The starting design is a 66-residue minibinder with two helices, set against a DUF1934 domain-containing protein from Lachnospiraceae.

Target: MTKDVLINISGLQIDVNEMENNDEPIETISTGNYFFKNGKHYLLFEEVSEGVPGVTKTQIKIKGEDSLEVLKRGVSNAHMIFDTKRKNRSYYETPYGQLNLGIFTRNIKIDEKEDNINIKVEYALDVNYEPLAECTIRINVKPKGSKEFSIYEQMKF

Starting binder: SSSEKRELRREQLIALIRFLEQIIDPLAKRLERKMEQGDKEKAERIWKIIEQIAEILENAEEELAQ

A model of the two together, with the target as the first chain:
């Protein structure tokens, strides 16, 4: 069953320079769809970025605390695989060449609460095999427009 | 539509430029640290990565300016 949700995400953009200033991470809020199929959680939403016209359609697929996969299509195209048991390579294709992104996933945690789900991914990122950053993705998902906020009962597996 | 394809291409170039700008700074800081440490091998490898990114960035900016 597909559910309308609010999705709050931080850490999908690389920003290693701003952690010194006590600044809060940049969070985005999107409306989208959630469903559970074949043992996996799916989040489907559209993204817009400041200063970039157009949209990107994003799917996040989550298999427990084992793996999380981000697929982006549109003005941004990316396929990032976060797997706790292996380092993953993604190729960022451009008309003028490609970049090799390495993802070393340190941790995926899922915290299911009564009225929302929280997901945290901690990972190290390299570019062409050179360490770039230590990164954290945070995702919060809650039902849209319901007086009853017991998302846990609706998302229980 | 060729007009829709040209607009999508332009949007993708803008997104690419923004992404590349986000990763150049950390690499440049890392290069500076390796040069200060006297690690010539690592510094050379980082510099080559920055050079590759800069070439992609320059080509993307040139196309966008047309």
């Amino acid at each position: 069953m597909t559910k309308d949700v609010l999705i709050n995400i931080s850490g999908l953009q690389i920003d290693v320079n701003e952690m010194e200033n006590n600044d809060e991470p940049i969070e985005t809020i999107s409306t989208g769809n959630y469903f559970f199929k074949n043992g996996k959680h799916y989040l489907l939403f559209e993204e817009v970025s400041e200063g970039v016209p157009g949209v990107t359609k994003t799917q996040i697929k989550i298999k427990g605390e084992d793996s999380l996969e981000v697929l982006k299509r549109g003005v941004s195209n990316a396929h990032m695989i976060f797997d706790t048991k292996r380092k993953n390579r993604s190729y960022y294709e451009t008309p003028y060449g490609q970049l090799n992104l390495g993802i070393f996933t340190r941790n995926i945690k899922i915290d299911e609460k009564e009225d929302n789900i929280n997901i945290k991914v901690e990972y190290a990122l390299d570019v062409n095999y050179e360490p770039l950053a230590e990164c954290t993705i945070r995702i919060n998902v809650k039902p849209k427009g319901s007086k009853e906020f017991s998302i846990y009962e609706q998302m229980k597996f | 539509s060729s007009s829709e394809k040209r607009e999508l291409r332009r949007e993708q170039l803008i997104a690419l430029i923004r992404f590349l700008e986000q990763i150049i700074d950390p690499l440049a800081k890392r290069l500076e640290r390796k040069m200060e440490q006297g690690d010539k091998e690592k510094a050379e490898r980082i510099w080559k990565i920055i050079e590759q990114i800069a070439e992609i960035l320059e080509n993307a900016e040139e196309e966008l300016a047309q």

Binder helix 1 runs from target P53 and V75, past Y92, to L132. Helix 2 lies along target E130, N128, L99 and Y96. Structures and binding outcomes here are all computed, with nothing measured. Each trial modifies the reference, meaning the best design so far, initially this one.

## Trial 1: L8E/N59D

Binder L8, in the N-terminal loop, grazes target G74, while N59 in helix 2 rests against target Y96. With both made acidic, predicted binding is sharply reduced. E8 finds no steady partner, and D59 still meets the tyrosine. Added negative charge may be unwelcome, but the contacts do not single out either change.

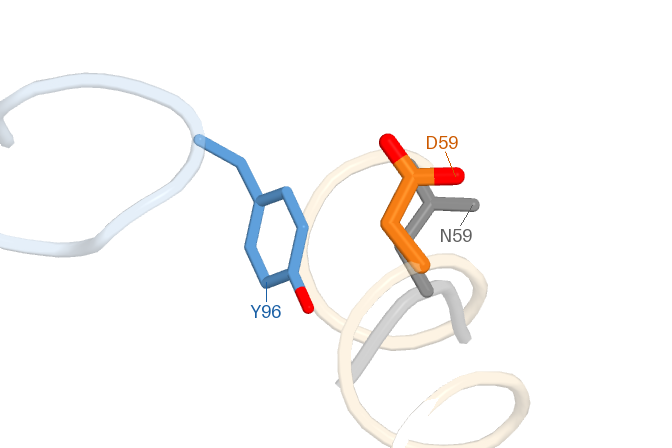
N59D beside target Y96, with the old side chain gray, the new one orange and target residues blue. In every panel, a dashed line is a polar contact in that particular model; some don't hold up in repeat predictions, and the text doesn't count them.

## Trial 2: R18N/N59L

R18 in helix 1 lies against target G51, and N59 against target Y96. The modelled interaction gets weaker. N18 touches target V52 instead, and L59 packs against Y96, hydrogen bonding to it through the backbone. Binder I53 and I56 lose target L99, and Q52 loses its bond to target Q98's backbone. A loosened helix 2 may explain the decline.

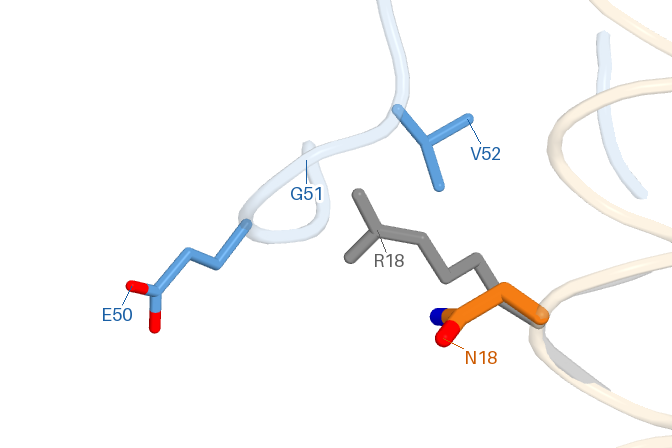
R18N with target E50, G51 and V52.

## Trial 3: L8N/E63Q

L8 skims target G74, and E63, late in helix 2, hydrogen bonds to target Y96. Predicted binding falls steeply, leaving no reliable pose from which to read contacts. Both polar replacements of L8 have accompanied large losses, suggesting that leucine matters, although removing the charge at 63 could also contribute.

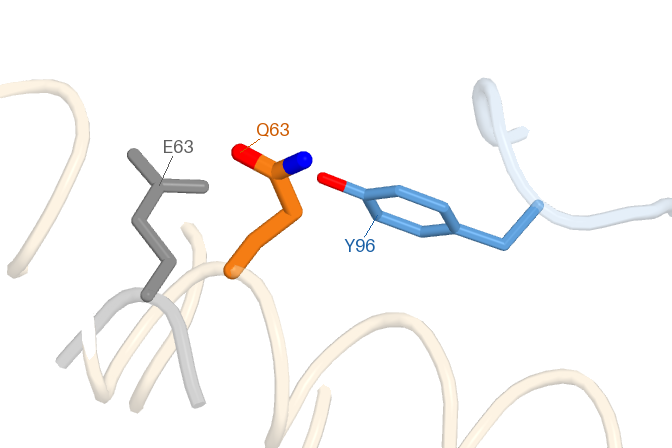
E63Q beside target Y96.

## Trial 4: L16F/I23F

In helix 1, L16 touches target Y92 and T94, and I23 touches target V127 and L132. With phenylalanine at both, predicted binding is reduced. F16 trades Y92 for target Y96, while F23 additionally reaches target I14, L99 and L101. Binder K42 loses its salt bridge to target E130. The bulky rings may shift how the helices sit.

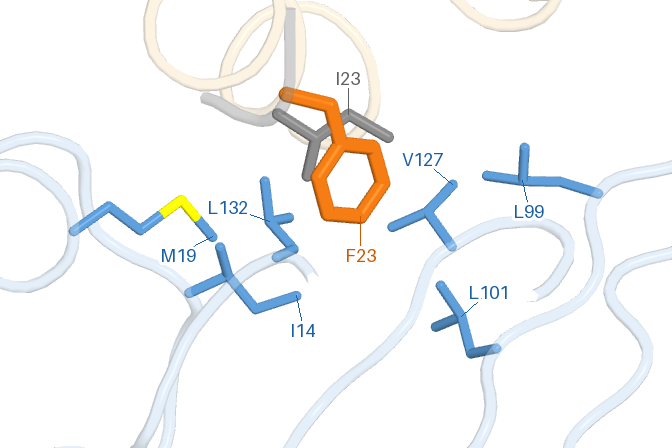
I23F among target I14, M19, L99, L101, V127 and L132.

## Trial 5: Q12L/L27R

In helix 1, Q12 hydrogen bonds to the backbone of target G74 and touches V75, while L27 sits against target L132. The modelled interaction gets much weaker, and the binder cannot be placed with confidence. Leucine's side chain cannot make that hydrogen bond, and arginine brings charge to a nonpolar contact, so either could be responsible.

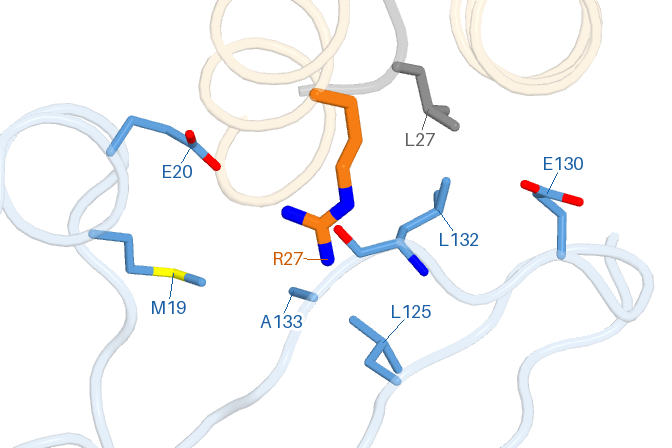
L27R with target M19, E20, L125, E130, L132 and A133.

## Trial 6: P26I

P26, within helix 1, contacts target V16 and L132. Isoleucine here improves predicted binding, and this design becomes the reference. I26 keeps both partners and adds target M19. Binder L27 gains target V127 and R30 bonds to target P131's backbone, though the K42 salt bridge and Q52's bond to target Q98 disappear. Isoleucine probably covers this hydrophobic patch better, and it restores the backbone NH that proline denies a helix.

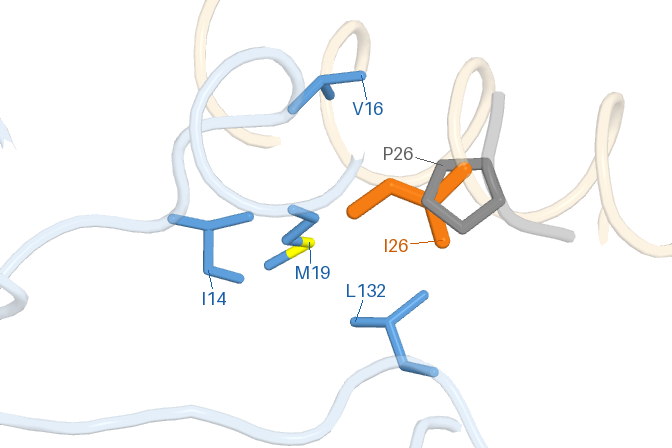
P26I with target I14, V16, M19 and L132.

## Trial 7: I23F

In the new reference, I23 touches target L132. With phenylalanine introduced alone, predicted binding is greatly reduced. F23 again spreads across target I14, L99, L101, V127 and L132, but binder I26 loses target M19. The ring may be too large to let its neighbors settle. A wider set of contacts need not mean a better fit.

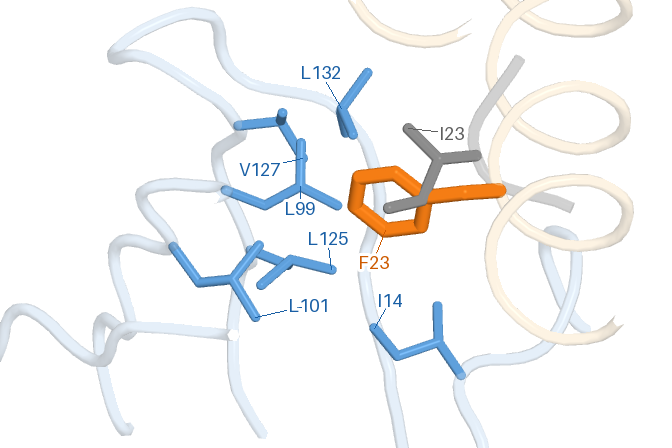
I23F among target I14, L99, L101, L125, V127 and L132.

## Trial 8: E11D/I46R

E11 in helix 1 lies against target P53 and V75, and I46 in helix 2 against target E130. The modelled interaction weakens. D11 retains its partners and R46 forms a salt bridge with E130, but binder R30 loses its own bridge to E130 and its packing against target P131. The new arginine may merely displace the old one, though D11 could share the cost.

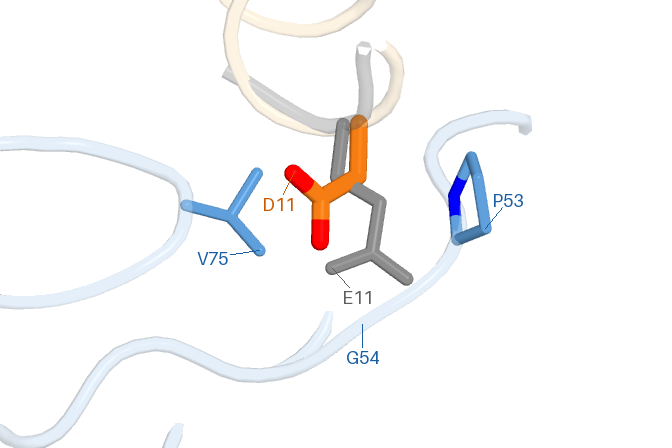
E11D with target P53, G54 and V75.

## Trial 9: I46A/E63D

I46 touches target E130, while E63 both packs against and hydrogen bonds to target Y96. Shortening the two side chains makes the modelled interaction stronger, and both changes are kept. A46 only brushes E130, and D63 preserves the Y96 interactions. Binder L13 and L16 now also meet Y96, and L8 reaches target P95, although R30's salt bridge is lost. Closer packing around the tyrosine may help, but neither change can be credited alone.

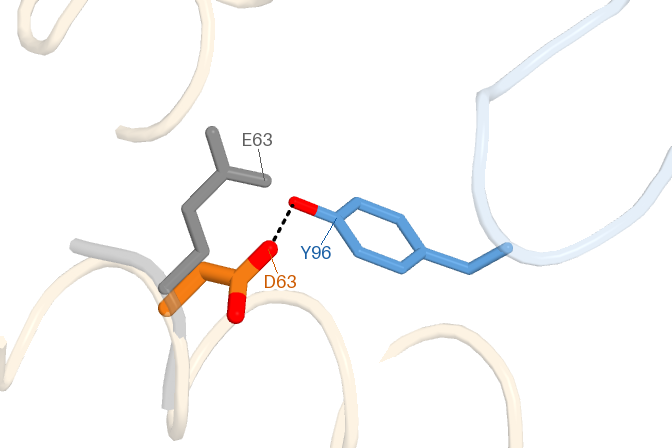
E63D beside target Y96.

## Trial 10: L16I/F19L

L16 contacts target Y92, T94 and Y96, and F19, one helical turn along, contacts target I14 and Y92. Predicted binding is essentially unchanged, so the reference stays. I16 retains only T94, while L19 keeps both partners. Binder L20 gains target L99, and I23 replaces L27 and I53 against target V127. These hydrophobic exchanges appear to balance.

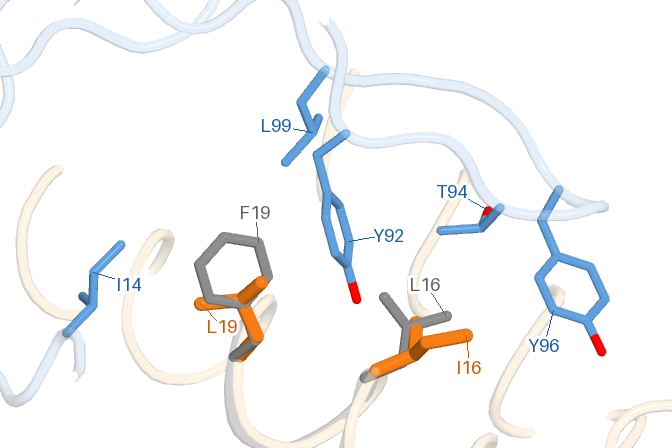
L16I/F19L with target I14, Y92, T94, Y96 and L99.

## Trial 11: K29R/I49V

K29 in helix 1 forms a salt bridge with target E20, and I49 in helix 2 touches target N128 and E130. Predicted binding is improved, and the pair joins the reference. R29 packs against target V16 and E20, without the salt bridge, while V49 keeps the same partners. Arginine's broader reach or valine's smaller bulk may help, but the trial cannot separate them.

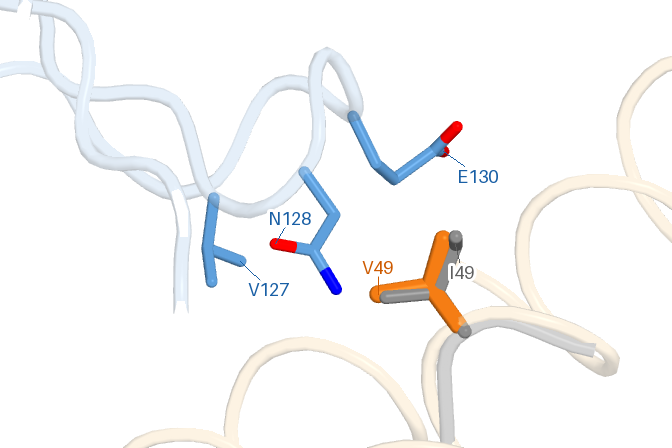
I49V with target V127, N128 and E130.

## Trial 12: E7P

E7, in the N-terminal loop, has no lasting contact with the target. Proline leaves predicted binding about the same and is not adopted. P7 also lacks a steady partner, which probably explains the tolerance.

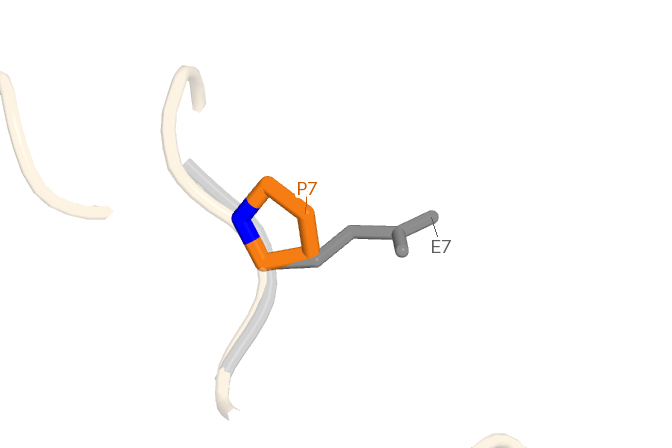
E7P, with no target residue near enough to draw.

## Trial 13: S2Y/K5V

Neither S2 nor K5, in the same loop, holds onto the target. The modelled interaction is no stronger or weaker, and the reference stands. Y2 remains free, while V5 meets target P95, a peripheral contact that seems to add little.

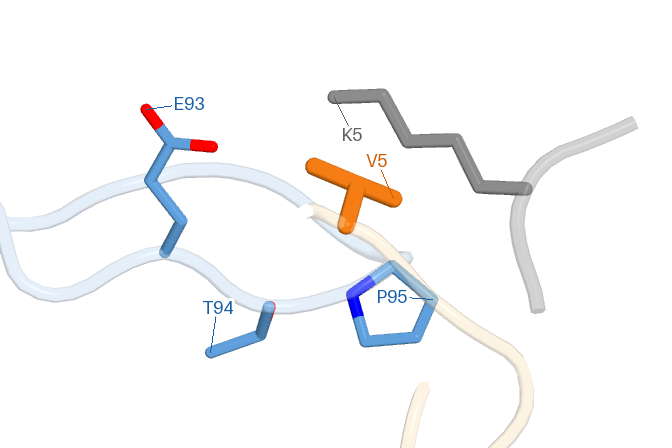
K5V near target E93, T94 and P95, with the old binder laid onto the new pose.

## Trial 14: A15Y

A15 in helix 1 sits against target V75. With tyrosine, predicted binding is effectively unchanged, and alanine stays. Y15 touches target S49, V75 and S76 and hydrogen bonds to S76, while binder R18 bonds to target E50's backbone. There seems to be room for a ring, but these bonds may only replace ones made with water.

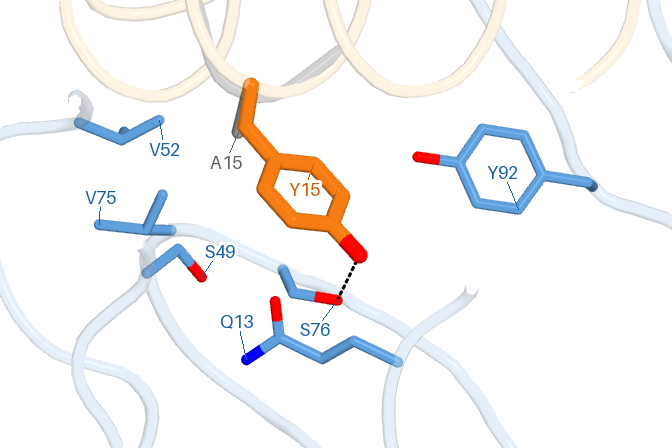
A15Y with target Q13, S49, V52, V75, S76 and Y92.

## Trial 15: E7P/N59L

E7 has no steady partner, and N59 rests against target Y96. Predicted binding holds level, so neither change is kept. P7 now touches target P95, L59 maintains the Y96 contact, and binder R29 forms a salt bridge with target E20. Leucine's acceptance here points toward R18N as the liability in trial 2, although the reference has since changed.

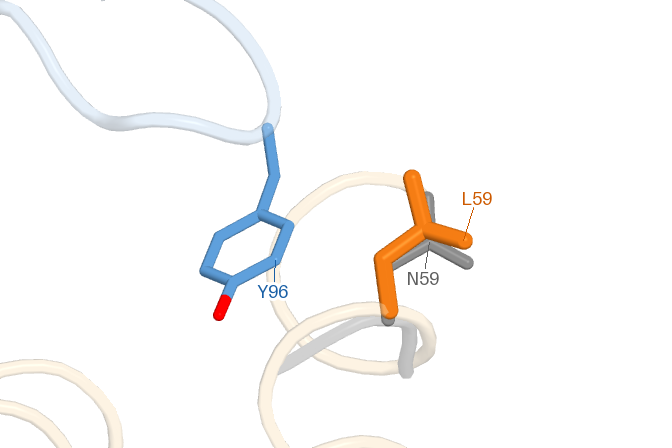
N59L beside target Y96.

## Trial 16: E11A

E11 lies against target P53 and V75. Trimming it to alanine leaves the modelled interaction much as it was, and the reference is retained. A11 touches both residues, suggesting that the carboxylate contributes little. Binder R18 gains target V52 and a bond to E50's backbone, while L8 leaves target P95.

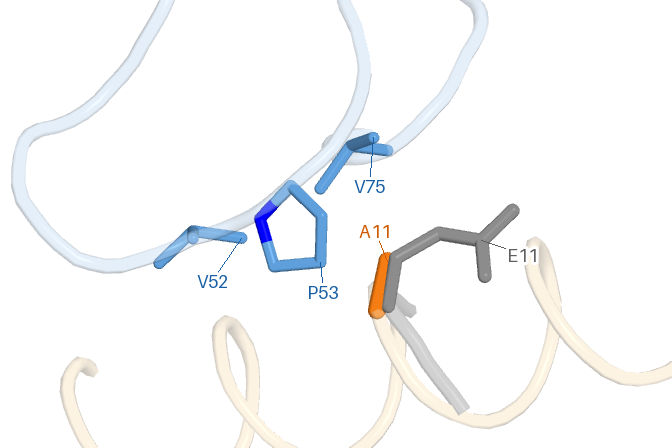
E11A with target V52, P53 and V75.

## Trial 17: E11A/R30K

E11 contacts target P53 and V75, while R30 in helix 1 packs against target P131 and L132 and bonds to P131's backbone. Predicted binding is again about the same, and the pair is set aside. A11 keeps its partners, but K30 retains only L132. The P131 bond appears dispensable, or is offset by binder R18's new bond to target E50.

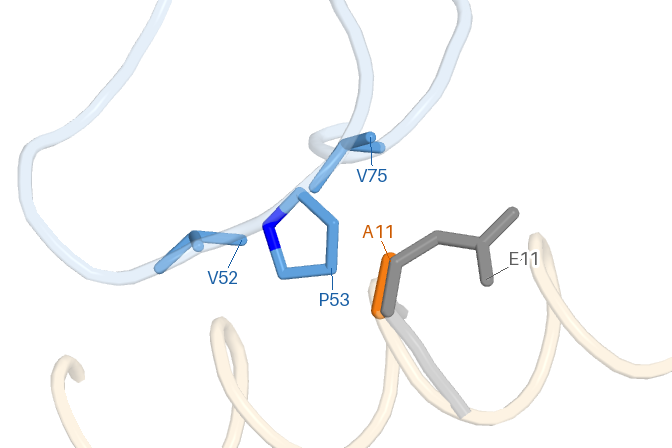
E11A with target V52, P53 and V75.

## What the target wants

The best design comes from trial 11 and carries P26I/K29R/I46A/I49V/E63D. Its predicted binding is greatly improved over the start, and its interface is modelled with confidence.

Final binder: SSSEKRELRREQLIALIRFLEQIIDILARRLERKMEQGDKEKAERAWKVIEQIAEILENAEEDLAQ

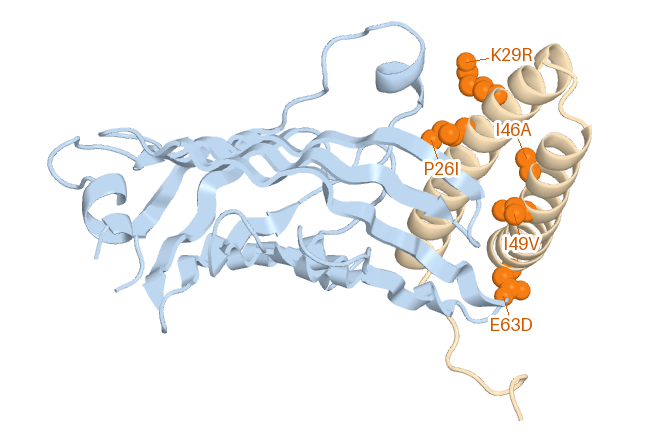
The final complex, with the target pale blue, the binder pale orange and side chains differing from the start as orange spheres.

The predictions favor a hydrophobic face on helix 1. The clearest gain is isoleucine in place of proline at binder position 26, against target V16, M19 and L132. Binder I23 and L27 also cover L132, while L16 and F19 meet target Y92 and together tolerate conservative replacement. Binder I53 and I56 extend this face over target V127 and L99.

Around target Y96, the favored design combines packing from binder L13, L16 and I56 with a hydrogen bond from D63. It places small side chains at binder 46 and 49 near target E130, and arginine at 29 near target V16 and E20, though each was tested only in a pair. Binder Q12 bonds to target G74's backbone, and R33 and K34 form salt bridges with target E20 and E130, respectively.

The predictions argue most directly against phenylalanine at binder 23. Less certainly, because they came in pairs, they disfavor polar residues at 8, leucine at 12, asparagine at 18, arginine at 27 or 46, aspartate at 11 or 59, and glutamine at 63. Extra contacts from binder positions 5, 7 and 15 bring no predicted gain.